Engineer: The target is a transcriptional regulator from Xanthomonadales, possibly one domain of it: MTNKDSLKKAISLAGGQRRLAAALGIKQPSISEWLKRGQVPVERVARVTQITGMTREELRPDIFGLGEPMDRKRGKAA

The starting antibody Fv is: VH: EVQLVESGGGLVQPGGSLRLSCAASGYLDDDDRLNWVRQAPGKGLEWVGMISLYDLNTRYNQKFKDRFTISVDKSKNTLYLQMNSLRAEDTAVYYCARETLTESGQLNVYWGQGTLVTVSS VL: DIQMTQSPSSLSASVGDRVTITCRASKTVTFFLAWYQQKPGKAPKLLIYSTSKLQSGVPSRFSGSGSGTDFTLTISSLQPEDFATYYCQQSSFTTSTFGQGTKVEIK

Modelled complex:
Amino acid sequence: MTNKDSLKKAISLAGGQRRLAAALGIKQPSISEWLKRGQVPVERVARVTQITGMTREELRPDIFGLGEPMDRKRGKAA
Amino acid sequence: EVQLVESGGGLVQPGGSLRLSCAASGYLDDDDRLNWVRQAPGKGLEWVGMISLYDLNTRYNQKFKDRFTISVDKSKNTLYLQMNSLRAEDTAVYYCARETLTESGQLNVYWGQGTLVTVSS
Amino acid sequence: DIQMTQSPSSLSASVGDRVTITCRASKTVTFFLAWYQQKPGKAPKLLIYSTSKLQSGVPSRFSGSGSGTDFTLTISSLQPEDFATYYCQQSSFTTSTFGQGTKVEIK
């Protein structure tokens, strides 16, 4: 699932761009801007997961990737 | 302005089926949600389910999902509730309710007058 | 599904009283909480949406508050027209649940 597909799923779950914006407490043009970029901004992912039930891995697989074990990411920090 | 008129209620025997209609006058926005809500005599409100006009997805109270089906005919501006395998406890007034949002995020909810379904031998 | 429990189930009050009705969810309400008023023989009327936002045309004596699992409707000075049954409703993107109702009766 691409970042844009995940954003479209979030919009669909909310029942529209206006409804997603209202649930997030933001204005609808912000959602249109997200669609232009093809992604949910990383700083909004936590709130979108809370209201949609989508995981952060679903919303931004490029950042939170299901194919990467957590140990690999944490092994860098160790 | 949208007005909602439910119809199709009546007396039906246990095990029977009934289809309720909710005719909407006026324009339905793609962001609208259309709901069915019921109220048994002397009892509280119970959400049955809804359809989102954005993607036509339906959602149900788990209690009803095997017996009740919600659909919409956009060409007729009409919401439907198909009820199967009816039981005495399904006796209620059935309301349709339209949830719409303004551009500023203000919620408006419009209700029909309700239609009575009586399930009795 | 989220269960919504209202307290009290009924109450008796006099005109001018401050009335408080609470609603407790079995899980955190993550999207939408509304309050409705219903009079006998009539469809419900929306009072409060998004926890605390007053619907257009609703008197300012009505207010809503709360977060997480605990929500409150307050009527600051009860009026004769406020004797009715009140319902909370949570909505998520997938389900919706009403509380069982609170009947407010004249003392």
């Amino acid at each position: 699932m691409t970042n844009k597909d995940s954003l479209k799923k979030a919009i669909s779950l909310a029942g529209g761009q206006r409804r997603l914006a209202a649930a997030l407490g933001i204005k609808q043009p912000s959602i249109s801007e997200w669609l232009k970029r093809g992604q949910v901004p990383v700083e909004r992912v936590a709130r979108v997961t809370q209201i949609t039930g989508m995981t952060r891995e679903e919303l931004r697989p490029d950042i939170f990737g299901l194919g990467e074990p957590m140990d690999r990411k944490r092994g860098k920090a160790a | 302005e949208v007005q909602l008129v439910e119809s199709g209620g009546g007396l039906v025997q246990p095990g029977g089926s009934l289809r309720l209609s909710c005719a909407a006058s006026g324009y339905l926005d793609d962001d609208d949600r259309l709901n069915w809500v019921r109220q048994a005599p002397g009892k509280g409100l119970e959400w049955v389910g809804m359809i989102s006009l954005y993607d036509l997805n339906t959602r149900y109270n788990q209690k009803f999902k095997d017996r009740f089906t919600i659909s919409v005919d956009k060409s007729k501006n009409t919401l439907y509730l198909q009820m199967n395998s009816l039981r005495a406890e399904d006796t209620a007034v059935y309301y349709c309710a339209r949830e719409t949002l303004t551009e500023s995020g203000q919620l408006n909810v419009y209700w029909g007058q309700g239609t009575l379904v009586t399930v009795s031998s | 599904d989220i269960q919504m429990t209202q307290s009290p189930s009924s109450l008796s009050a006099s005109v001018g009283d401050r009335v408080t009705i609470t609603c407790r969810a079995s899980k955190t309400v993550t999207f939408f909480l509304a309050w409705y008023q219903q009079k006998p023989g009539k469809a419900p009327k929306l009072l409060i949406y998004s926890t605390s936002k007053l619907q257009s045309g609703v008197p300012s004596r009505f207010s809503g508050s709360g977060s997480g699992t605990d929500f409150t409707l307050t009527i600051s000075s009860l009026q004769p027209e406020d004797f009715a049954t009140y319902y909370c409703q949570q909505s998520s993107f997938t389900t919706s649940t009403f509380g069982q109702g609170t009947k407010v009766e004249i003392k």

Analyst: All structures and binding outcomes here are computed, not measured.

Engineer: Round one makes H:Y54R and L:F31V, numbering sequentially along the heavy (H:), light (L:) and unprefixed target chains. H:Tyr54 rests against Ile11, Ser12, Gly15 and Gly16, and L:Phe31 against Ala23. Assess whether this damages binding.

Analyst: It does; predicted binding suffers. No reliable pose emerges to explain why, and the starting design remains the incumbent.

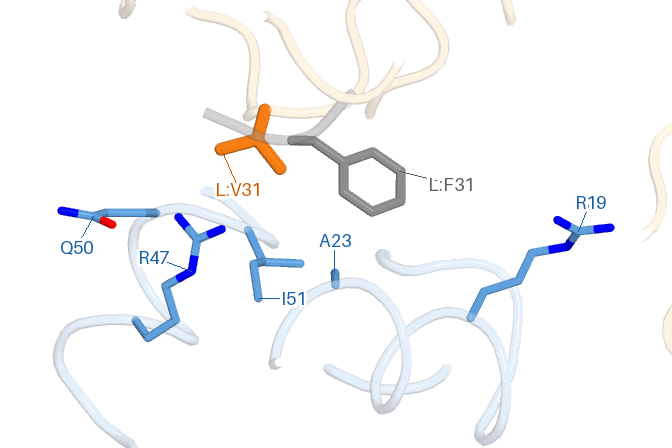
L:F31V near Ala23 and Ile51, with the old side chain gray, the new orange and target residues blue. These views use one predicted model apiece and draw its polar contacts as dashes; the discussion ignores those that don't recur across predictions.

Engineer: H:Arg33 presses against the like-charged Arg19, while H:Leu101 contacts Arg18 and Arg19. What is the net effect of H:R33E with H:L101F?

Analyst: A net loss in predicted binding. H:Glu33 forms a salt bridge with Arg19 and H:Phe101 adds Ala22, though L:Phe93 loses Ala23. These mostly favorable contacts don't explain the result.

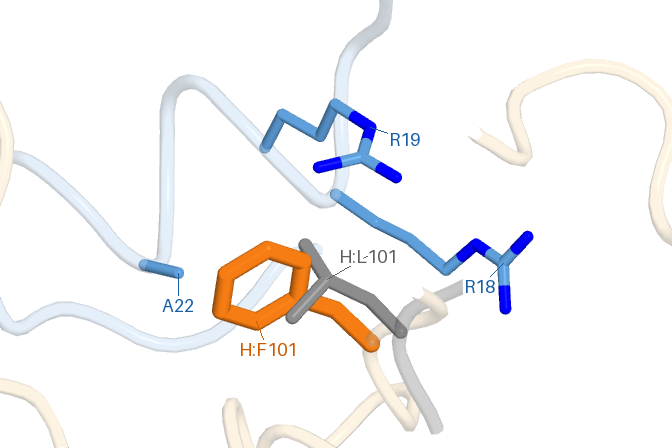
H:L101F beside Arg18, Arg19 and Ala22.

Engineer: H:Glu99 holds Arg19 through a salt bridge and a backbone hydrogen bond. Does H:E99Y, with H:Y54R at the Ile11 patch, compromise binding?

Analyst: Yes, severely in the prediction, leaving no dependable pose. Losing the acid facing Arg19 may contribute, but neither substitution is isolated.

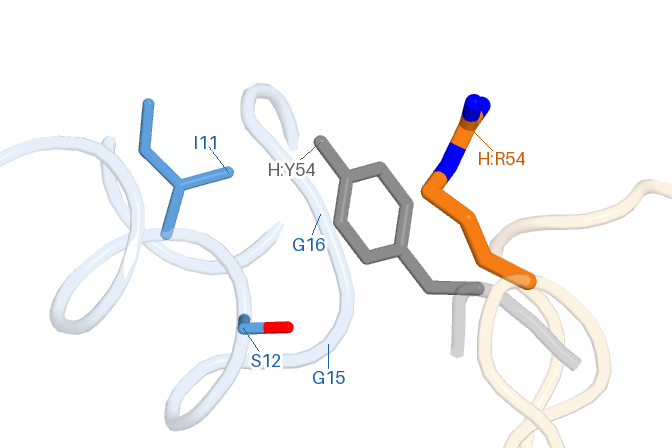
H:Y54R overlaid on the earlier pose, near Ile11, Ser12, Gly15 and Gly16.

Engineer: H:E99D shortens that acidic partner of Arg19. Tell me whether it gains or loses affinity.

Analyst: It gains predicted affinity and becomes the incumbent. H:Asp99 keeps the same bonds, H:Arg33 now hydrogen-bonds to Ala14's backbone, and H:Leu101 loses its packing against Arg18. The shorter acid may seat the neighboring loops better.

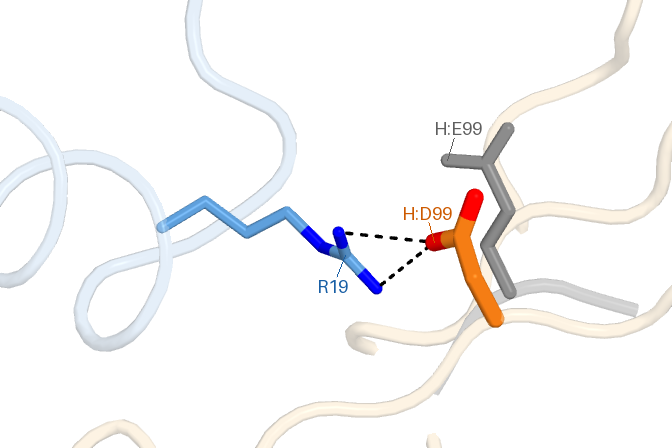
H:E99D beside Arg19.

Engineer: H:Asp55 hydrogen-bonds to Ser12, and L:Phe31 now leans on Ile51. Assess whether H:D55N with L:F31I damages binding.

Analyst: It doesn't; modelled binding improves, and both carry forward. H:Asn55 adds a bond to Ser12's backbone and L:Ile31 spans Ala23 and Ile51, though H:Tyr54 loses Ser12. The amide's ability to donate hydrogen bonds may help, but either substitution could be responsible.

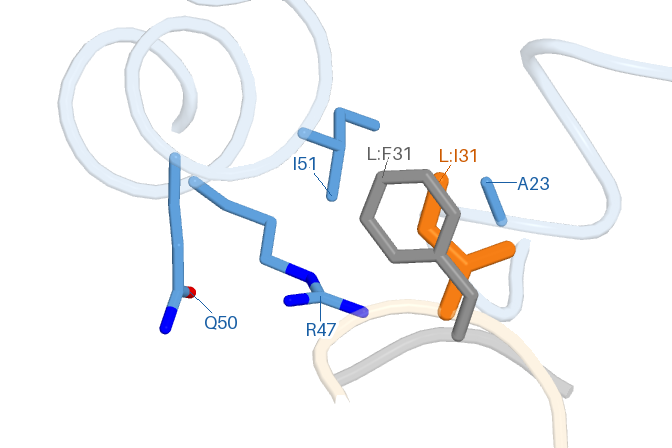
L:F31I near Ala23 and Ile51.

Engineer: H:Asp32 grazes Arg19, and H:Gly105 has no lasting target contact. What is the net effect of H:D32G with H:G105L?

Analyst: A large predicted loss. H:Gly32 makes no stable contact, and H:Leu105 only brushes Arg19 and Ala22. The pose shifts, breaking H:Asp29's salt bridge to Arg18 and H:Asp99's backbone bond to Arg19. Adding and removing glycines may reshape these loops.

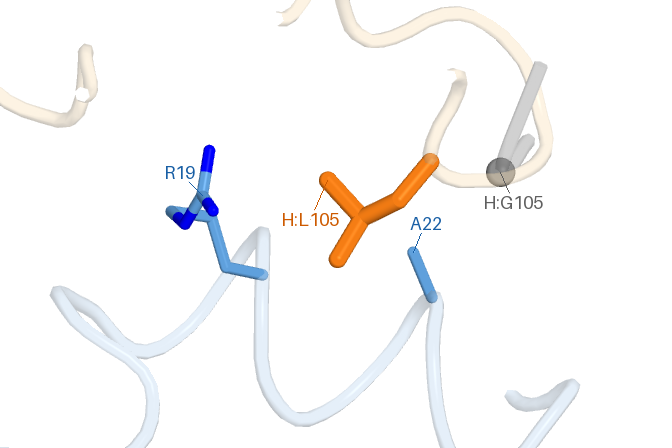
H:G105L near Arg19 and Ala22, with the earlier binder overlaid on the variant's pose.

Engineer: H:Asp31 touches Arg18 and bonds through its backbone to Arg19, H:Asp99's salt-bridge partner. Do H:D31S and H:D99F compromise binding?

Analyst: Yes, predicted binding falls sharply, with no trustworthy pose. Stripping acids from around these arginines probably removes needed charge pairing.

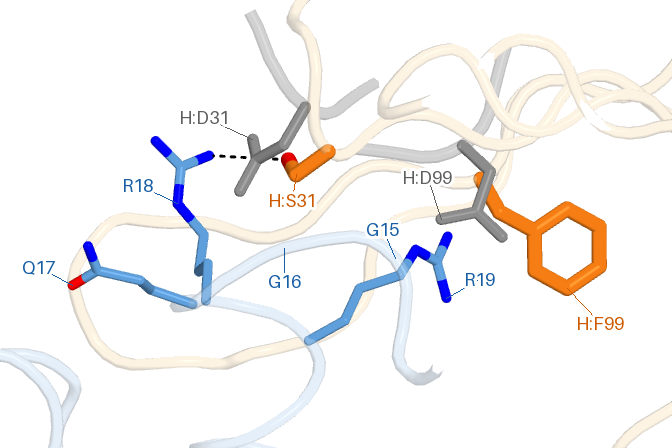
H:D31S and H:D99F near Gly16, Arg18 and Arg19.

Engineer: H:Leu101 lies against Arg19, its backbone bonded to Arg18. Tell me whether H:L101I gains or loses affinity.

Analyst: Neither; computed affinity is about unchanged, so the incumbent stays. H:Ile101 keeps those contacts and adds packing against Arg18, while H:Glu103 reaches Gln28's backbone. Either aliphatic shape seems to suit the arginines' hydrocarbon stems.

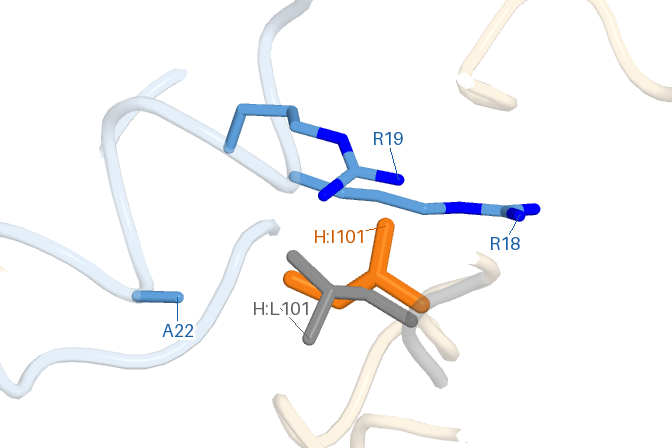
H:L101I beside Arg18, Arg19 and Ala22.

Engineer: H:Thr58 has no persistent target contact; L:Thr30 touches Gln50 and bonds through its backbone to Arg47. Assess whether H:T58P with L:T30V damages binding.

Analyst: It doesn't; predicted binding improves, and both join the incumbent. H:Pro58 stays off the target, and L:Val30 keeps only the Arg47 bond. H:Tyr54 regains Ser12 and L:Phe32 picks up Ala23, so the benefit may come indirectly from loop positioning.

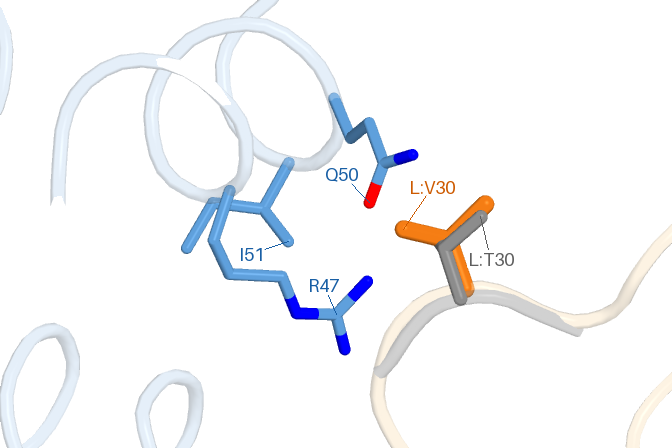
L:T30V near Arg47, Gln50 and Ile51.

Engineer: H:Tyr54 again covers Ile11, Ser12, Gly15 and Gly16. What is the net effect of H:Y54D?

Analyst: A net loss in modelled binding. H:Asp54 reaches only the glycines. A small, charged group probably covers this uncharged patch less well than a broad ring.

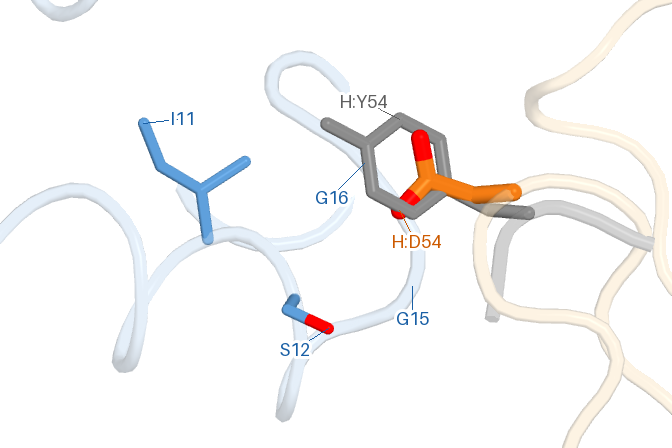
H:Y54D beside Ile11, Ser12, Gly15 and Gly16.

Engineer: H:Asp31 now forms a salt bridge with Arg18, and L:Ile31 contacts Ala23 and Ile51. Do H:D31Q and L:I31F compromise binding?

Analyst: No, the prediction roughly matches the incumbent, which stays. H:Gln31 keeps its backbone bond to Arg19 and hydrogen-bonds to the backbones of Gln17 and Arg18, perhaps offsetting the lost salt bridge. L:Phe31 retains Ala23 and Ile51.

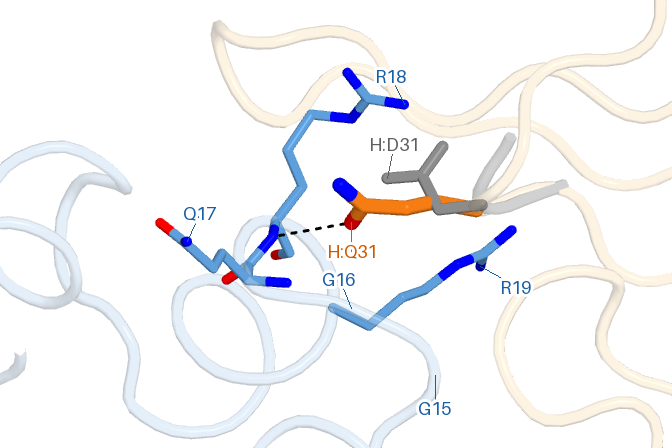
H:D31Q beside Gly16, Gln17, Arg18 and Arg19.

Engineer: H:Asp32 skims Arg19, while L:Phe93 nestles among Leu13, Ala14, Ala23 and Ile51. Tell me whether H:D32P with L:F93Y gains or loses affinity.

Analyst: It loses a great deal of predicted affinity. L:Tyr93 keeps the packing and bonds to Arg19's backbone, but H:Asp31 loses its bonds to Arg18 and Arg19. Proline may distort that loop, or the hydroxyl may be costly to bury.

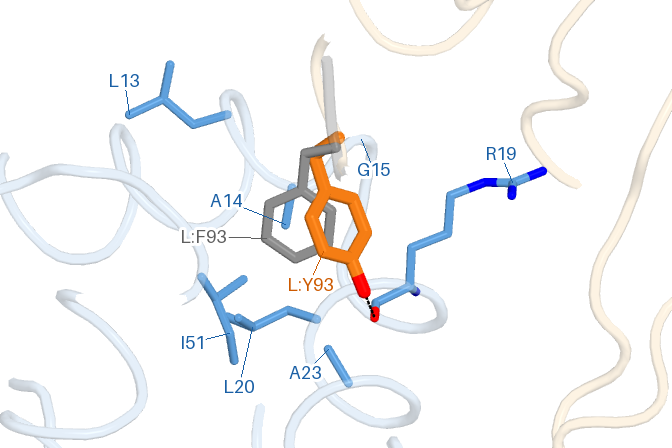
L:F93Y among Leu13, Ala14, Arg19, Ala23 and Ile51.

Engineer: H:Asp99 pairs with Arg19, and L:Val30's backbone with Arg47. Assess whether H:D99W with L:V30S damages binding.

Analyst: It does; predicted binding suffers badly, and no credible pose emerges. Each aromatic at H:99 has fared this way, suggesting Arg19 needs the acid, although each came with another substitution.

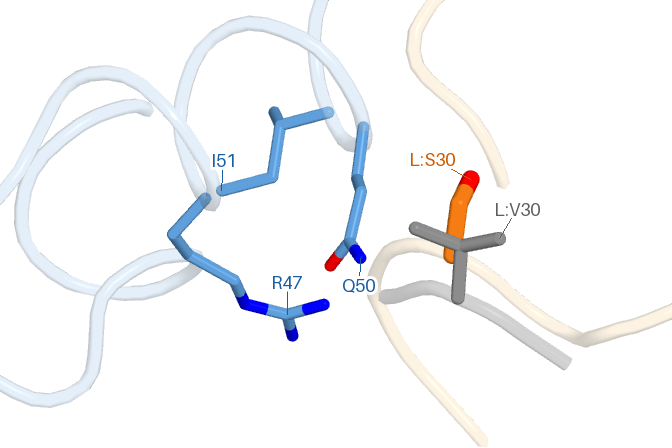
L:V30S near Arg47, Gln50 and Ile51.

Engineer: H:Asp29 makes a salt bridge with Arg18. What is the net effect of H:D29Y?

Analyst: Essentially none on computed binding, so it isn't kept. H:Tyr29 only grazes Arg18, but H:Thr102's backbone gains a bond to it. That arginine's other partners may make this bridge dispensable.

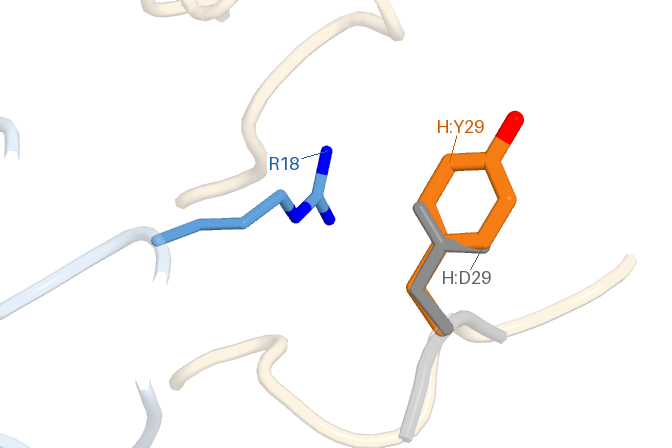
H:D29Y beside Arg18.

Engineer: L:Ile31 and L:Phe93 share Ala23 and Ile51, the latter also covering Leu13 and Ala14. Do L:I31F and L:F93D compromise binding?

Analyst: Yes, heavily in the prediction. L:Phe31 keeps only Ile51, and L:Asp93 scarcely reaches the nonpolar patch. L:I31F was tolerated in an earlier pairing, so trading the ring at L:93 for a charge is the likelier cause.

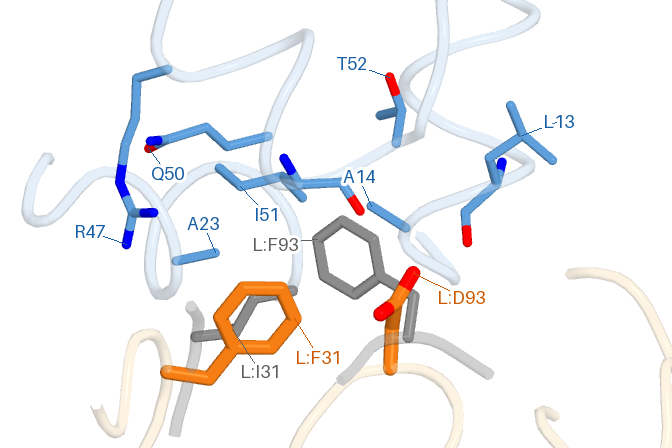
L:F93D and L:I31F near Leu13, Ala14, Ala23 and Ile51.

Engineer: H:Leu101 currently lies along Arg18 and Arg19. Tell me whether H:L101N gains or loses affinity.

Analyst: It loses predicted affinity. The backbone bond to Arg18 survives, but the packing disappears. Since isoleucine is tolerated, nonpolar contact seems to be what matters.

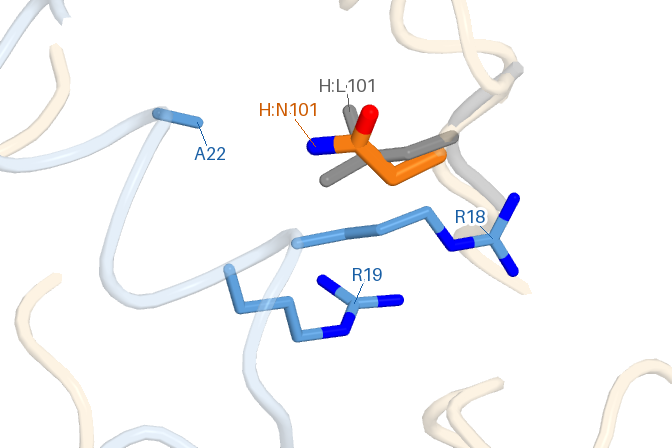
H:L101N beside Arg18, Arg19 and Ala22.

Engineer: H:Arg33 still abuts Arg19, and H:Tyr54 the Ile11 patch. Assess whether H:R33K with H:Y54R damages binding.

Analyst: It does; modelled binding suffers greatly. H:Lys33 leaves a like charge beside Arg19, H:Arg54 touches only Gly16, and H:Asn55 loses Ser12's backbone. Losing the ring probably contributes, as every variant lacking it has fared worse.

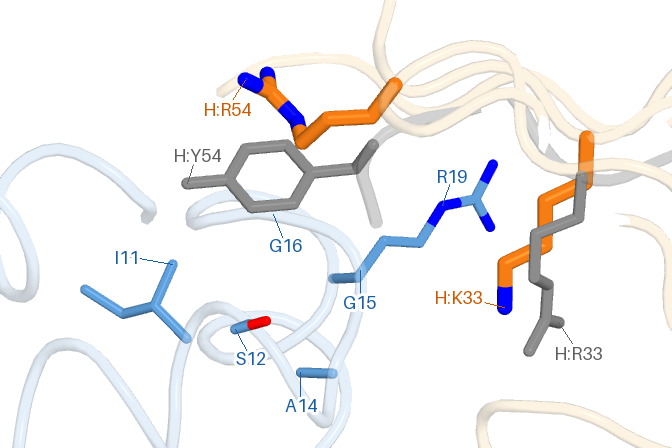
H:Y54R and H:R33K near Ile11, Ser12, Gly16 and Arg19.

Engineer: H:Asp32 brushes Arg19, and L:Phe32 covers Ala22 and Ala23. What is the net effect of H:D32G with L:F32S?

Analyst: A net loss in predicted binding. H:Gly32 still brushes Arg19, but L:Ser32 holds no lasting contact. Uncovering those helical alanines is a plausible cause, though the glycine may contribute.

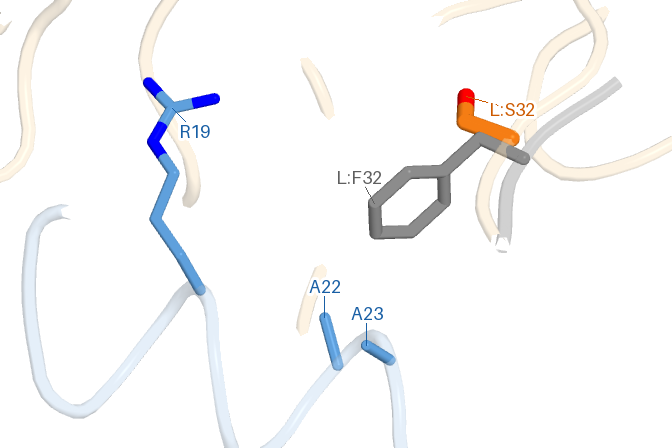
L:F32S near Arg19, Ala22 and Ala23.

Engineer: Which design comes out best overall?

Analyst: The one carrying H:D55N, H:T58P, H:E99D, L:T30V and L:F31I. It has a confidently modelled interface and is predicted to bind far better than the start: VH: EVQLVESGGGLVQPGGSLRLSCAASGYLDDDDRLNWVRQAPGKGLEWVGMISLYNLNPRYNQKFKDRFTISVDKSKNTLYLQMNSLRAEDTAVYYCARDTLTESGQLNVYWGQGTLVTVSS VL: DIQMTQSPSSLSASVGDRVTITCRASKTVVIFLAWYQQKPGKAPKLLIYSTSKLQSGVPSRFSGSGSGTDFTLTISSLQPEDFATYYCQQSSFTTSTFGQGTKVEIK

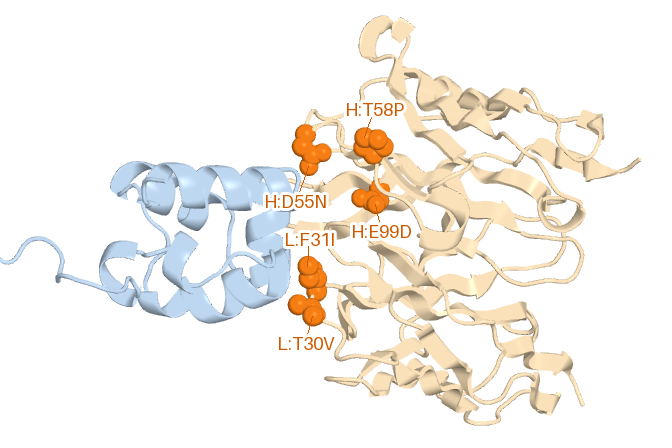
The whole final complex, with the target pale blue, the binder pale orange and substituted side chains as orange spheres.

Engineer: What does this target want from a binder?

Analyst: The predictions favor surrounding Arg18 and Arg19 with an acid at H:99, preferably aspartate, an aliphatic side chain at H:101 and a hydrogen-bonding one at H:31. The acid at H:29 appears optional.

They also favor covering the uncharged surfaces: tyrosine at H:54 over Ile11 and the nearby glycines, phenylalanine at L:93 among Leu13, Ala14, Ala23 and Ile51, and probably phenylalanine at L:32 over Ala22 and Ala23. H:Asn55 with L:Ile31, and H:Pro58 with L:Val30, are supported only as pairs.

They disfavor charge at H:54 and the polar asparagine at H:101. On evidence from paired substitutions, they also argue against aromatics at H:99, aspartate or tyrosine at L:93, and glycine or proline at H:32.